The starting design was a 119-residue nanobody against a DUF2141 domain-containing protein from Asticcacaulis. It sat with CDR3 across the target's strands and neighbouring loops, while CDR1, CDR2 and part of the framework helped hold a long target loop.

Target: MLSLAAAALMFAAQPGTVTVQFTSLTPDKGTVMVQLCEAAEFSTFTCRRRQGIAVKGNTVTATFDNIPAGRYAVTAFQDENNDGRLARNLMGVPTEPWAFSGKPEFLMGPPSFDSVAIDVPATGKSLSLKMQK

Starting nanobody: QVKLEESGGGLVQAGRSLRLSCAASEHILNIDLMGWFRQAPGKERESVAVIYWDDGDASYADSVKGRFTISRDNAKKTLYLQMNSLKPEDTAVYYCAAIQGQFSLSLSWGQGTQVTVSS

Modelled complex:
């Protein structure tokens, strides 16, 4: 009892905290722009919980504190030249790395909140997202 | 859903000009990028020009550079394409398209407007 419970607690996510590791970044370029979105704000694609994290190496970790238990979506892109936007080609396709939590579906436009939402318990949440290009 | 309505197409003689307009619905929010695409009979749809909504930064297909100008009116949520020195090869259905929110990976499309350039 003591050893198993102690070990589990030592590696658990921190309460009220969402930690997201982003992998497969373009090394040492720009800033990862990340949002942690509630359902009501997701359709605007502008969420109040935002961070920009300078890229060192090919991995970045974002930490959001004071997160109540609930459902959230993580959205992110790597702004390689620090111009504040996701670069796109003439077809509107992103040319910089991006990520969504969950299992995004793009059949009829942007993914729904439900397809990308994660459950965040009161004990916190840790996840890893591989950036796509 | 965003709704896009194109207008301004028609029949014109080569060397003349047309101006296309695309009205975006009033409830569209956080437009990141809009653009004009075209599809000629028997060909694949191709990009003509795109513009980032916030600062007006624009890009053009090589075939229209120097002849076409994309622009927007933020207050009217309206996209424009000024098409000068039209050529028969510019004949196509022209489509307005939009990206809502900088994290969106998909375009929303209008219904298209026919442009026909006669020699």
């Amino acid at each position: 009892m003591l050893s198993l419970a102690a070990a589990a607690l030592m590696f658990a996510a921190q309460p009220g905290t969402v930690t997201v590791q982003f992998t497969s970044l373009t090394p040492d370029k720009g800033t990862v722009m990340v949002q942690l979105c509630e359902a009501a704000e997701f359709s605007t694609f502008t969420c109040r919980r935002r961070q920009g994290i300078a890229v060192k190496g090919n991995t970045v970790t974002a930490t959001f504190d004071n997160i109540p238990a609930g459902r959230y979506a993580v959205t992110a892109f790597q702004d390689e030249n620090n111009d504040g936007r996701l670069a796109r080609n003439l077809m509107g396709v992103p040319t910089e790395p991006w990520a969504f939590s969950g299992k995004p579906e793009f059949l009829m436009g942007p993914p729904s909140f439900d397809s990308v939402a994660i459950d965040v318990p009161a004990t916190g949440k840790s996840l890893s997202l591989k950036m796509q290009k | 859903q965003v709704k896009l309505e194109e207008s301004g197409g028609g029949l014109v003689q080569a060397g003349r000009s047309l101006r296309l307009s695309c009205a975006a619905s009033e409830h569209i929010l956080n437009i990141d990028l809009m653009g004009w695409f075209r599809q000629a009979p028997g060909k694949e749809r191709e990009s003509v020009a795109v513009i980032y909504w916030d600062d007006g930064d624009a890009s053009y297909a090589d075939s229209v550079k120097g002849r076409f100008t994309i622009s927007r009116d933020n207050a009217k949520k309206t996209l424009y394409l000024q098409m000068n020195s039209l050529k028969p090869e510019d004949t196509a259905v022209y489509y307005c398209a939009a990206i809502q929110g900088q994290f969106s990976l998909s375009l929303s499309w209008g219904q298209g407007t026919q442009v026909t350039v006669s020699s």

All structures and binding outcomes here were predicted, not measured. Numbering runs sequentially along each chain and follows no antibody scheme.

In CDR3, Phe103 lay against target Gln35 and Thr75 to Phe77, and Leu105 against target Trp98, Phe100 and Phe106. Along the long loop, target Arg88 formed a salt bridge with binder Asp32, Arg85 met binder Tyr52, Asp54 and Asp55, and Leu90 rested on binder Ser47 and Val50. Each round built on the best design so far, the incumbent.

## Round 1: Gln100Val

With Gln100Val, the nanobody was predicted to bind about as well as before. This CDR3 glutamine only grazed target Ser43 and Phe45, and valine only grazed Phe45, so little seemed to be at stake. The starting design stayed.

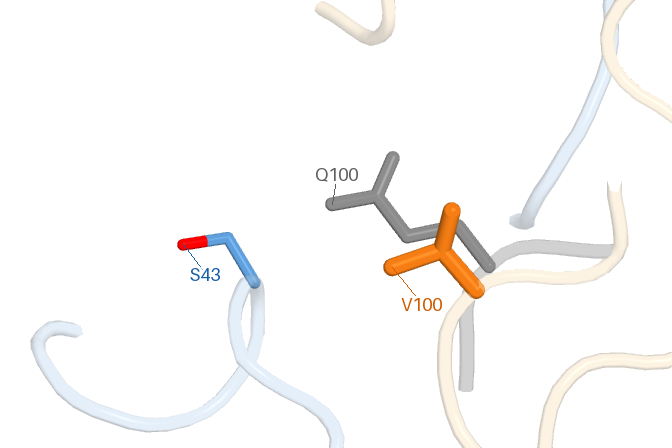
Gln100Val near target Ser43, with the old side chain gray, the new one orange and the target blue. Dashes in these pictures mark polar contacts in a single prediction; the text follows the consensus of the predictions, so the two can differ.

## Round 2: Ser59Lys

Predicted affinity after Ser59Lys stood above the incumbent's. The CDR2 serine hardly reached target Leu90, whereas lysine packed against it and hydrogen-bonded to the backbone of target Arg88. The longer reach probably helped, and the replacement was kept.

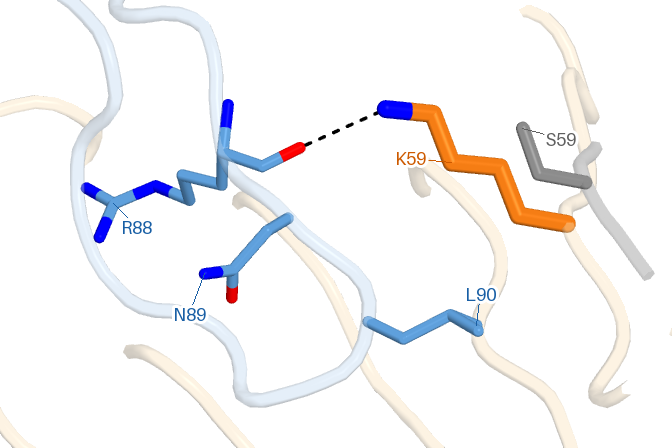
Ser59Lys with target Arg88, Asn89 and Leu90.

## Round 3: Gln102Glu

With Gln102Glu, the complex was expected to be less stable. The CDR3 glutamine had touched target Phe77 and hydrogen-bonded to the Gly84 backbone and, through its own backbone, to Arg88. Glutamate lacks the amide's hydrogen-bond donor and adds a charge. Either might have hurt, but the variant could not be placed reliably.

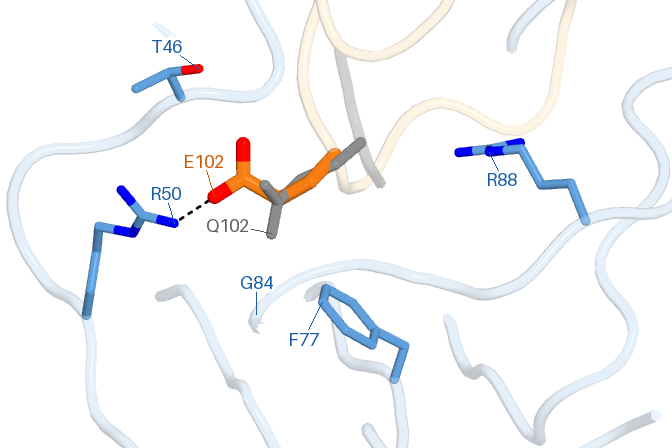
Gln102Glu among target Arg50, Phe77, Gly84 and Arg88.

## Round 4: Ser106Trp

With Ser106Trp, the nanobody was predicted to bind far better. The CDR3 serine had reached only target Gly109 and Pro110. Tryptophan also covered target Phe45, Phe100, Phe106 and Pro111, and its broad ring probably suited this hydrophobic patch. It was carried forward, although binder Lys59 stopped packing against target Leu90, and binder Leu105 against target Phe106.

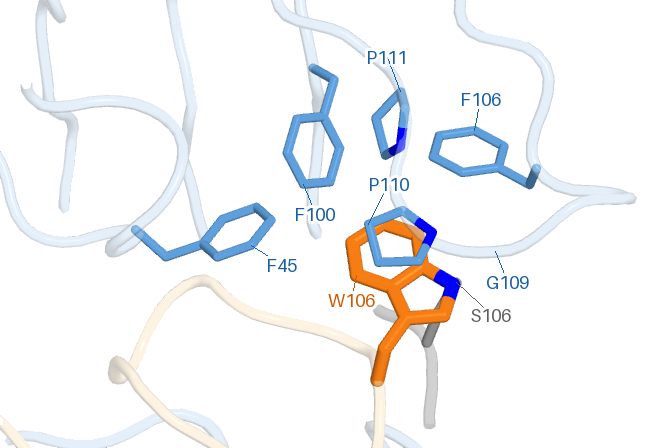
Ser106Trp with target Phe45, Phe100, Phe106 and Gly109 to Pro111.

## Round 5: Trp106Phe

Computed affinity after Trp106Phe fell far below the incumbent's. The smaller ring touched target Trp98, Phe106 and Pro110 but left the rest of the patch, and binder Tyr52 and Lys59 lost their hydrogen bonds to target Arg88. Being aromatic was apparently not enough.

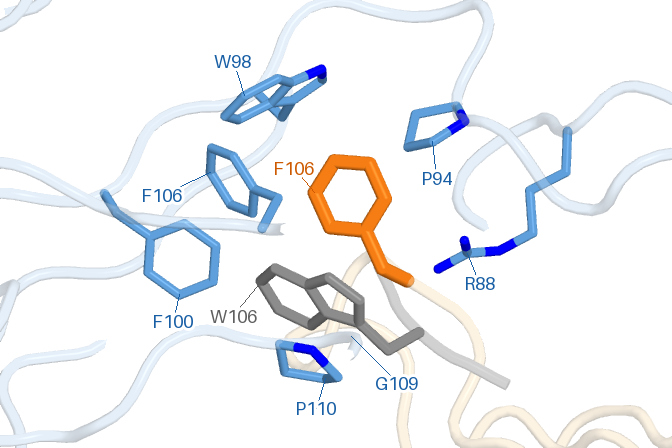
Trp106Phe with target Trp98, Phe100, Phe106 and Pro110.

## Round 6: Leu107Trp

Leu107Trp made the modelled complex more stable. Leucine had only brushed target Met91, while tryptophan lay against Met91 and Gly92 and hydrogen-bonded to the Met91 backbone. An indole offers both a flat face and a donor, a plausible match for exposed loop backbone. This became the incumbent.

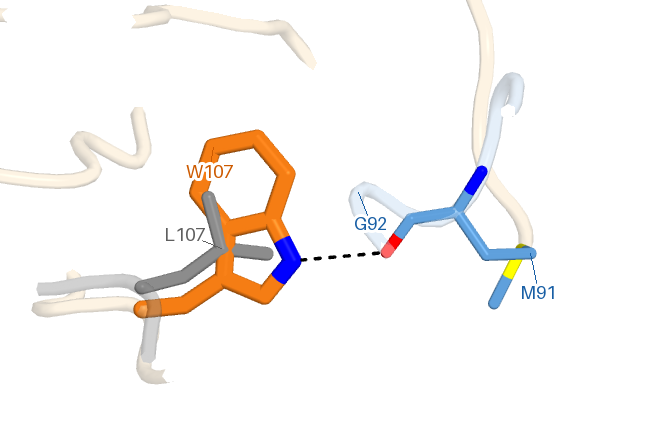
Leu107Trp beside target Met91 and Gly92.

## Round 7: Gly101Tyr

With Gly101Tyr, predicted binding was far worse. Glycine had made only glancing contact with target Thr44 to Thr46 and Arg88. Tyrosine packed against Thr44 and Phe45, but binder Asn30 lost its hydrogen bond to target Thr46, and binder Phe103 lost target Met33 and Val34. The bulk may have displaced its neighbours.

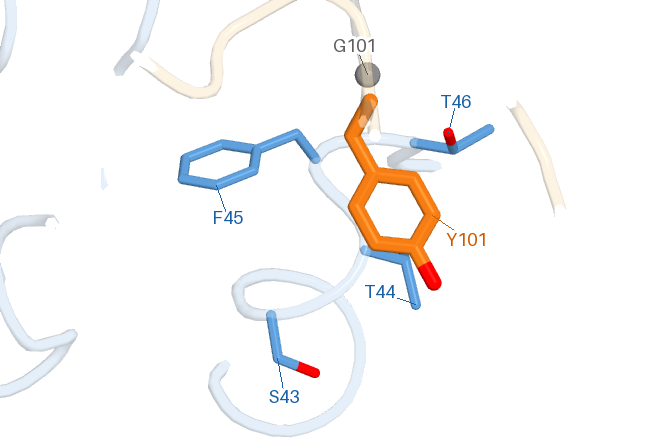
Gly101Tyr beside target Ser43 to Thr46.

## Round 8: Gly101Asn

Predicted affinity after Gly101Asn stood below the incumbent's. Unlike glycine, asparagine hydrogen-bonded to target Thr46 and the Phe45 backbone, but binder Trp106 lost a hydrogen bond it had by then formed to the target Gly109 backbone. Again, local gains seemed to come at a cost elsewhere in CDR3.

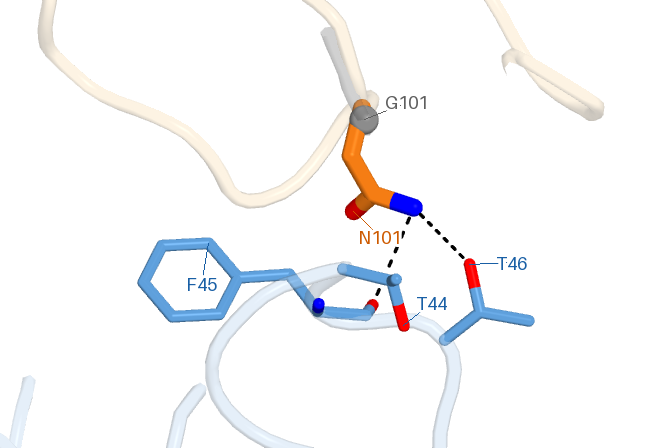
Gly101Asn beside target Thr44, Phe45 and Thr46.

## Round 9: Ser104Gln + Trp106Val

Ser104Gln + Trp106Val left the modelled complex far less stable. Glutamine kept serine's contacts with target Phe45 and Arg88 and added Pro110, while valine gave up tryptophan's packing on target Phe45, Phe100 and Pro111. Binder Asp32 also lost its salt bridge. Removing the indole was a likely cause, though the replacements were not separated.

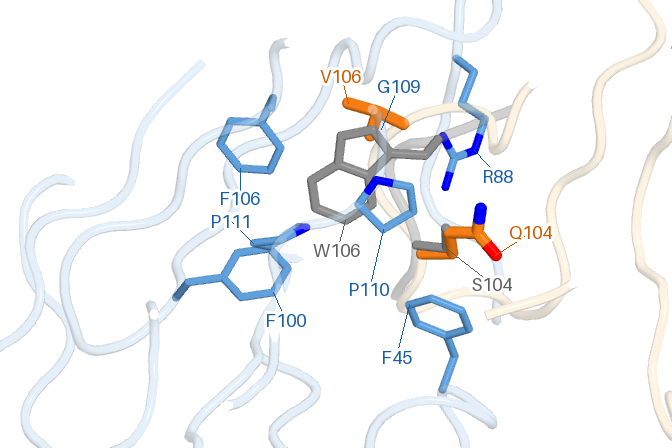
Ser104Gln + Trp106Val with target Phe45, Arg88, Phe100 and Pro110.

## Round 10: Gly101Met + Phe103Tyr

With Gly101Met + Phe103Tyr, the nanobody was expected to bind far worse. Methionine settled against target Phe45, which binder Ser104 and Trp106 no longer touched, and tyrosine lacked phenylalanine's contacts with target Met33 and Val34. Either replacement, or both, could have been responsible.

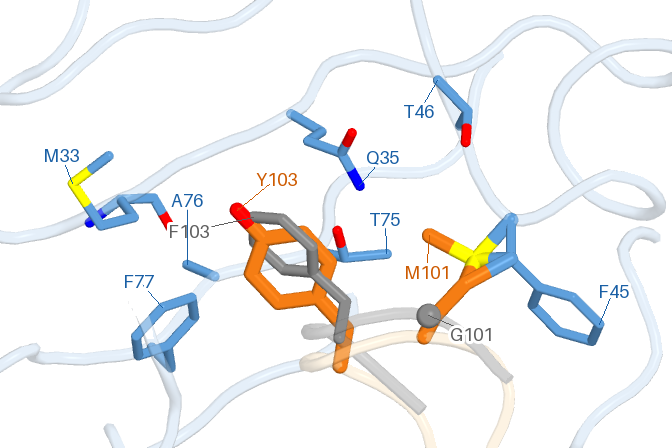
Gly101Met + Phe103Tyr with target Met33, Gln35, Phe45 and Phe77.

## Round 11: Tyr52Glu + Ile99Asp

Computed affinity after Tyr52Glu + Ile99Asp lay far below the incumbent's. Tyrosine had held target Arg85 and the Arg88 backbone, whereas glutamate found no lasting partner. Aspartate traded isoleucine's packing on Arg88 for a salt bridge, but binder Asp32 lost its own and the nanobody shifted. Extra acids near these arginines seemed a poor substitute for fit.

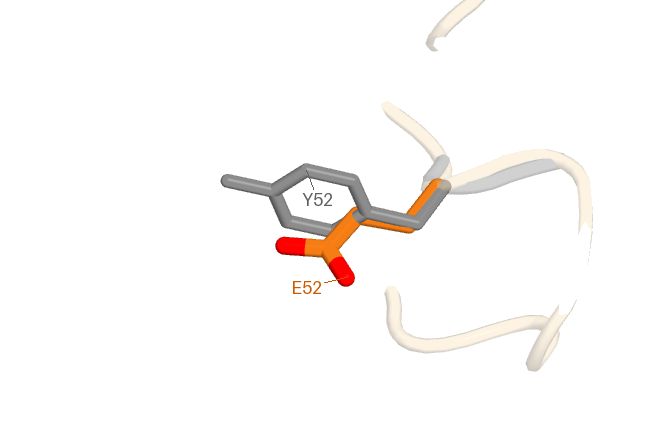
Tyr52Glu, with the previous binder superimposed on the new pose.

## Round 12: Leu105Gly + Trp106Phe

With Leu105Gly + Trp106Phe, the complex was predicted to be far less stable. Glycine gave up leucine's packing against target Pro94, Trp98 and Phe100, and phenylalanine retained only Gly109 to Pro111 from tryptophan's patch. Together they removed much of CDR3's hydrophobic contact, which probably explained the drop.

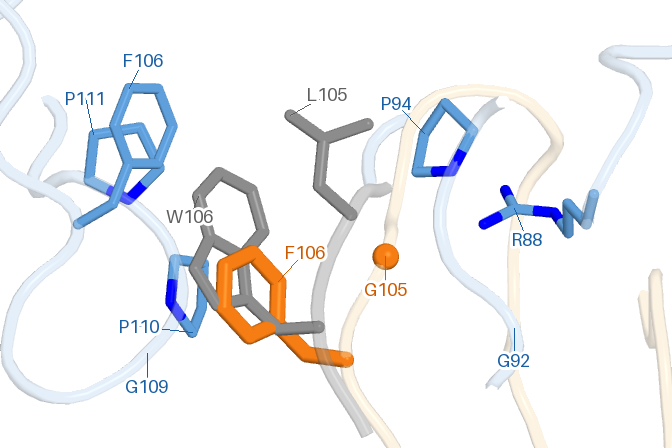
Leu105Gly + Trp106Phe with target Pro94, Phe106 and Gly109 to Pro111.

## Round 13: Tyr52Ser

With Tyr52Ser, predicted binding was far worse. No dependable pose emerged, so the new contacts were unknown. Serine was presumably too short to reproduce tyrosine's packing against target Arg85 and its hydrogen bond to the Arg88 backbone.

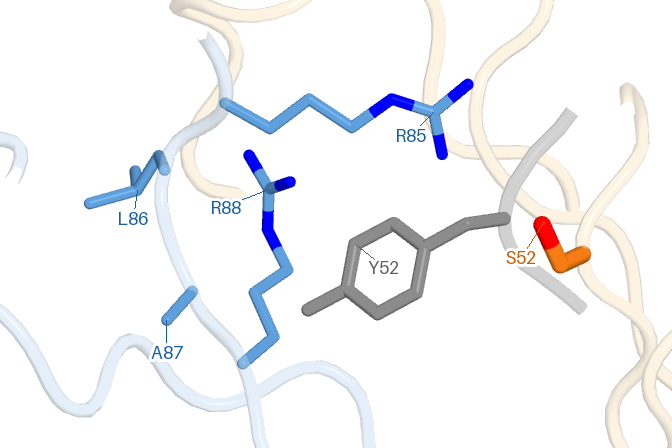
Tyr52Ser beside target Arg85 to Arg88.

## Round 14: Lys59Ser + Leu105Pro

Expected affinity after Lys59Ser + Leu105Pro stood far below the incumbent's. The pair removed the lysine bonded to target Arg88 and the leucine resting on target Pro94, Trp98 and Phe100. Proline might also have distorted CDR3, but the structure was too uncertain to tell.

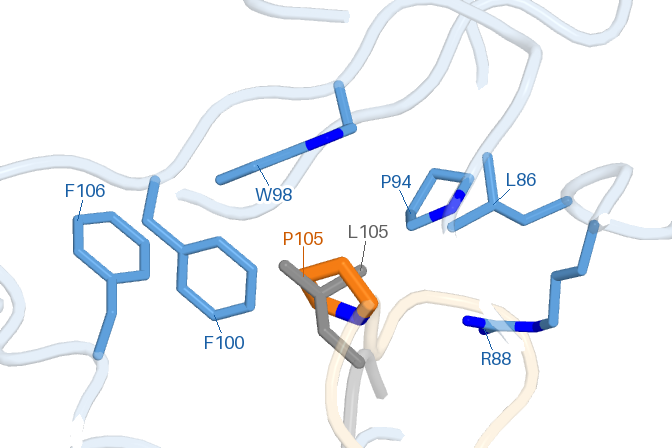
Leu105Pro with target Pro94, Trp98, Phe100 and Phe106.

## Round 15: Leu33Gln

Leu33Gln made the modelled complex far less stable. The CDR1 leucine had packed against target Arg88, which glutamine scarcely reached. Binder Asp32 lost its salt bridge to that arginine, and binder Asn30 its bond to target Thr46. New framework contacts did not compensate, suggesting that leucine helped seat CDR1 against Arg88.

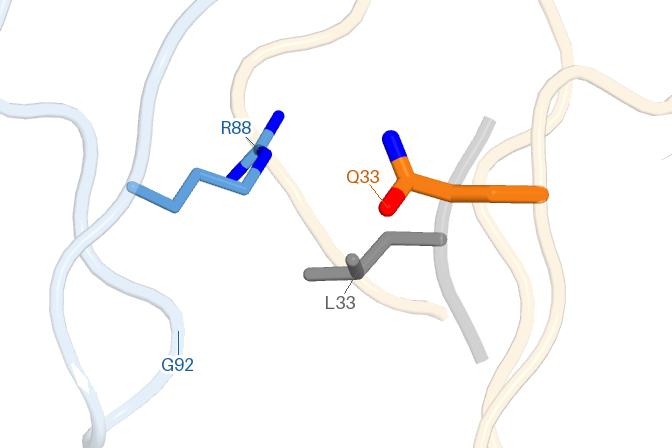
Leu33Gln with target Arg88 and Gly92.

## Round 16: Trp106Phe

With Trp106Phe, now alongside binder Trp107, the nanobody was predicted to bind worse. Phenylalanine kept most of the patch but lost target Phe100 and the hydrogen bond to the Gly109 backbone. That fuller coverage may explain why the penalty was milder than in round 5.

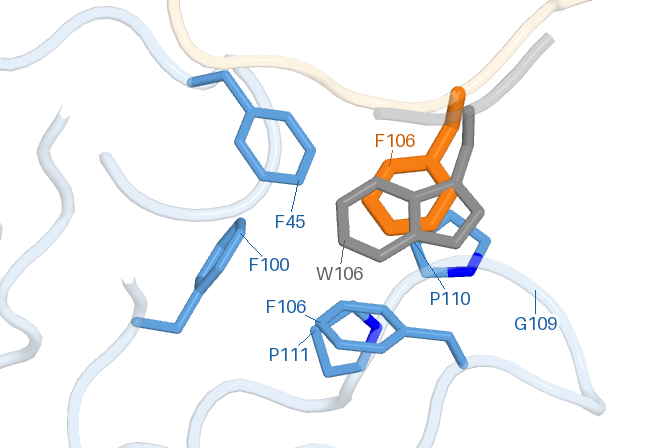
Trp106Phe with target Phe45, Phe100, Phe106 and Gly109 to Pro111.

## Round 17: Asp55Gln + Gln100Val

Predicted affinity after Asp55Gln + Gln100Val rose above the incumbent's, and both were kept. Gln55 exchanged a salt bridge with target Arg85 for a hydrogen bond and packing, and binder Asp54 lost its bridge too. Val100, like glutamine, only skimmed target Thr44 and Phe45. Its neutral result in round 1 hinted that Gln55 mattered more, but Asp55Gln was never tested alone.

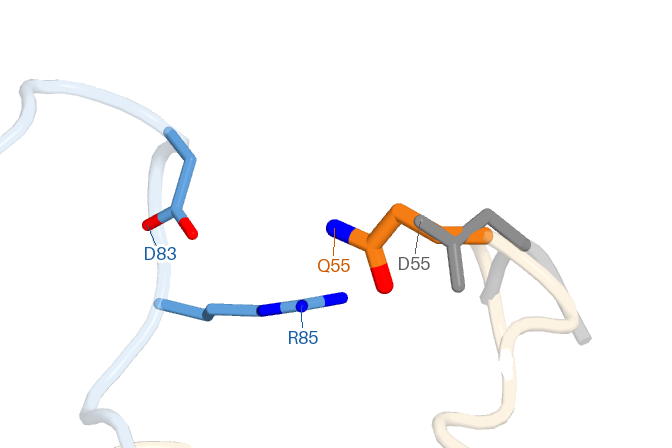
Asp55Gln with target Asp83 and Arg85.

## Round 18: Gln102Glu + Trp106Phe

With Gln102Glu + Trp106Phe, the complex was expected to be far less stable. Glutamate gained a salt bridge to target Arg50 but lost the bond to the Gly84 backbone, while phenylalanine lost target Phe45, Phe100 and the Gly109 hydrogen bond. Each replacement had also been unfavorable alone.

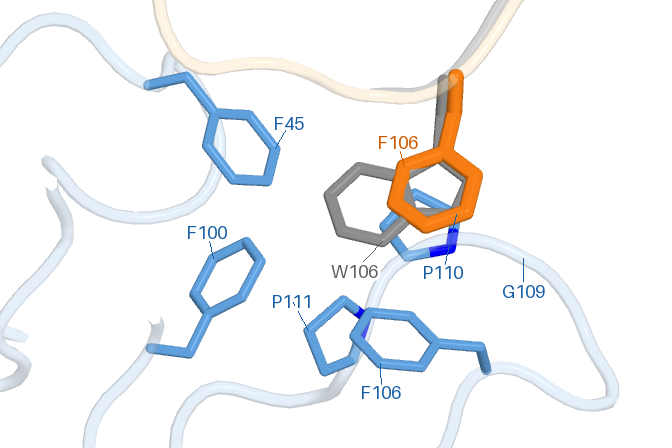
Trp106Phe among target Phe45, Phe100, Phe106 and Pro110.

The best design was the round 17 incumbent, Asp55Gln + Ser59Lys + Gln100Val + Ser106Trp + Leu107Trp, confidently modelled and predicted to bind far better than the start.

Final nanobody: QVKLEESGGGLVQAGRSLRLSCAASEHILNIDLMGWFRQAPGKERESVAVIYWDQGDAKYADSVKGRFTISRDNAKKTLYLQMNSLKPEDTAVYYCAAIVGQFSLWWSWGQGTQVTVSS

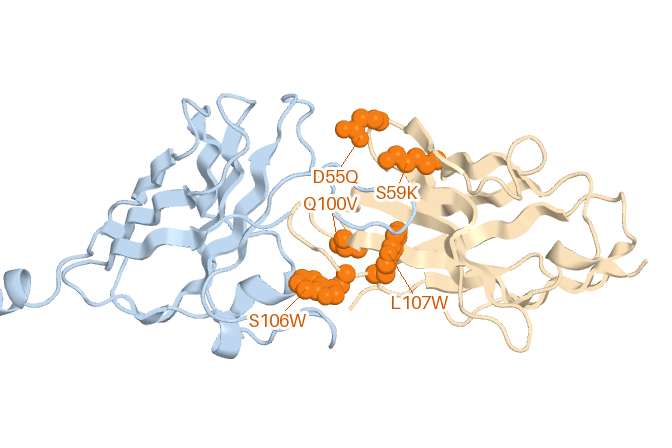
The final complex, with the target pale blue, the binder pale orange and side chains changed from the start as orange spheres.

The predictions favored a large hydrophobic face on CDR3: Trp106 on the target's phenylalanine and proline patch, and Trp107 against target Met91 and Gly92. Binder Phe103 and Leu105 covered the strands, though they were only changed in pairs. Around target Arg88, the favored arrangement combined packing from binder Leu33 and Ile99, a salt bridge from Asp32, and Tyr52 and Lys59 reaching the target backbone. Neutral glutamine suited binder position 102, and possibly 55.

They disfavored smaller side chains at binder 106, a side chain at 101, a polar replacement for Leu33, loss of the Tyr52 ring and an acid at 102. A new hydrogen bond or salt bridge was no guarantee of better predicted binding when it disturbed contacts already in place.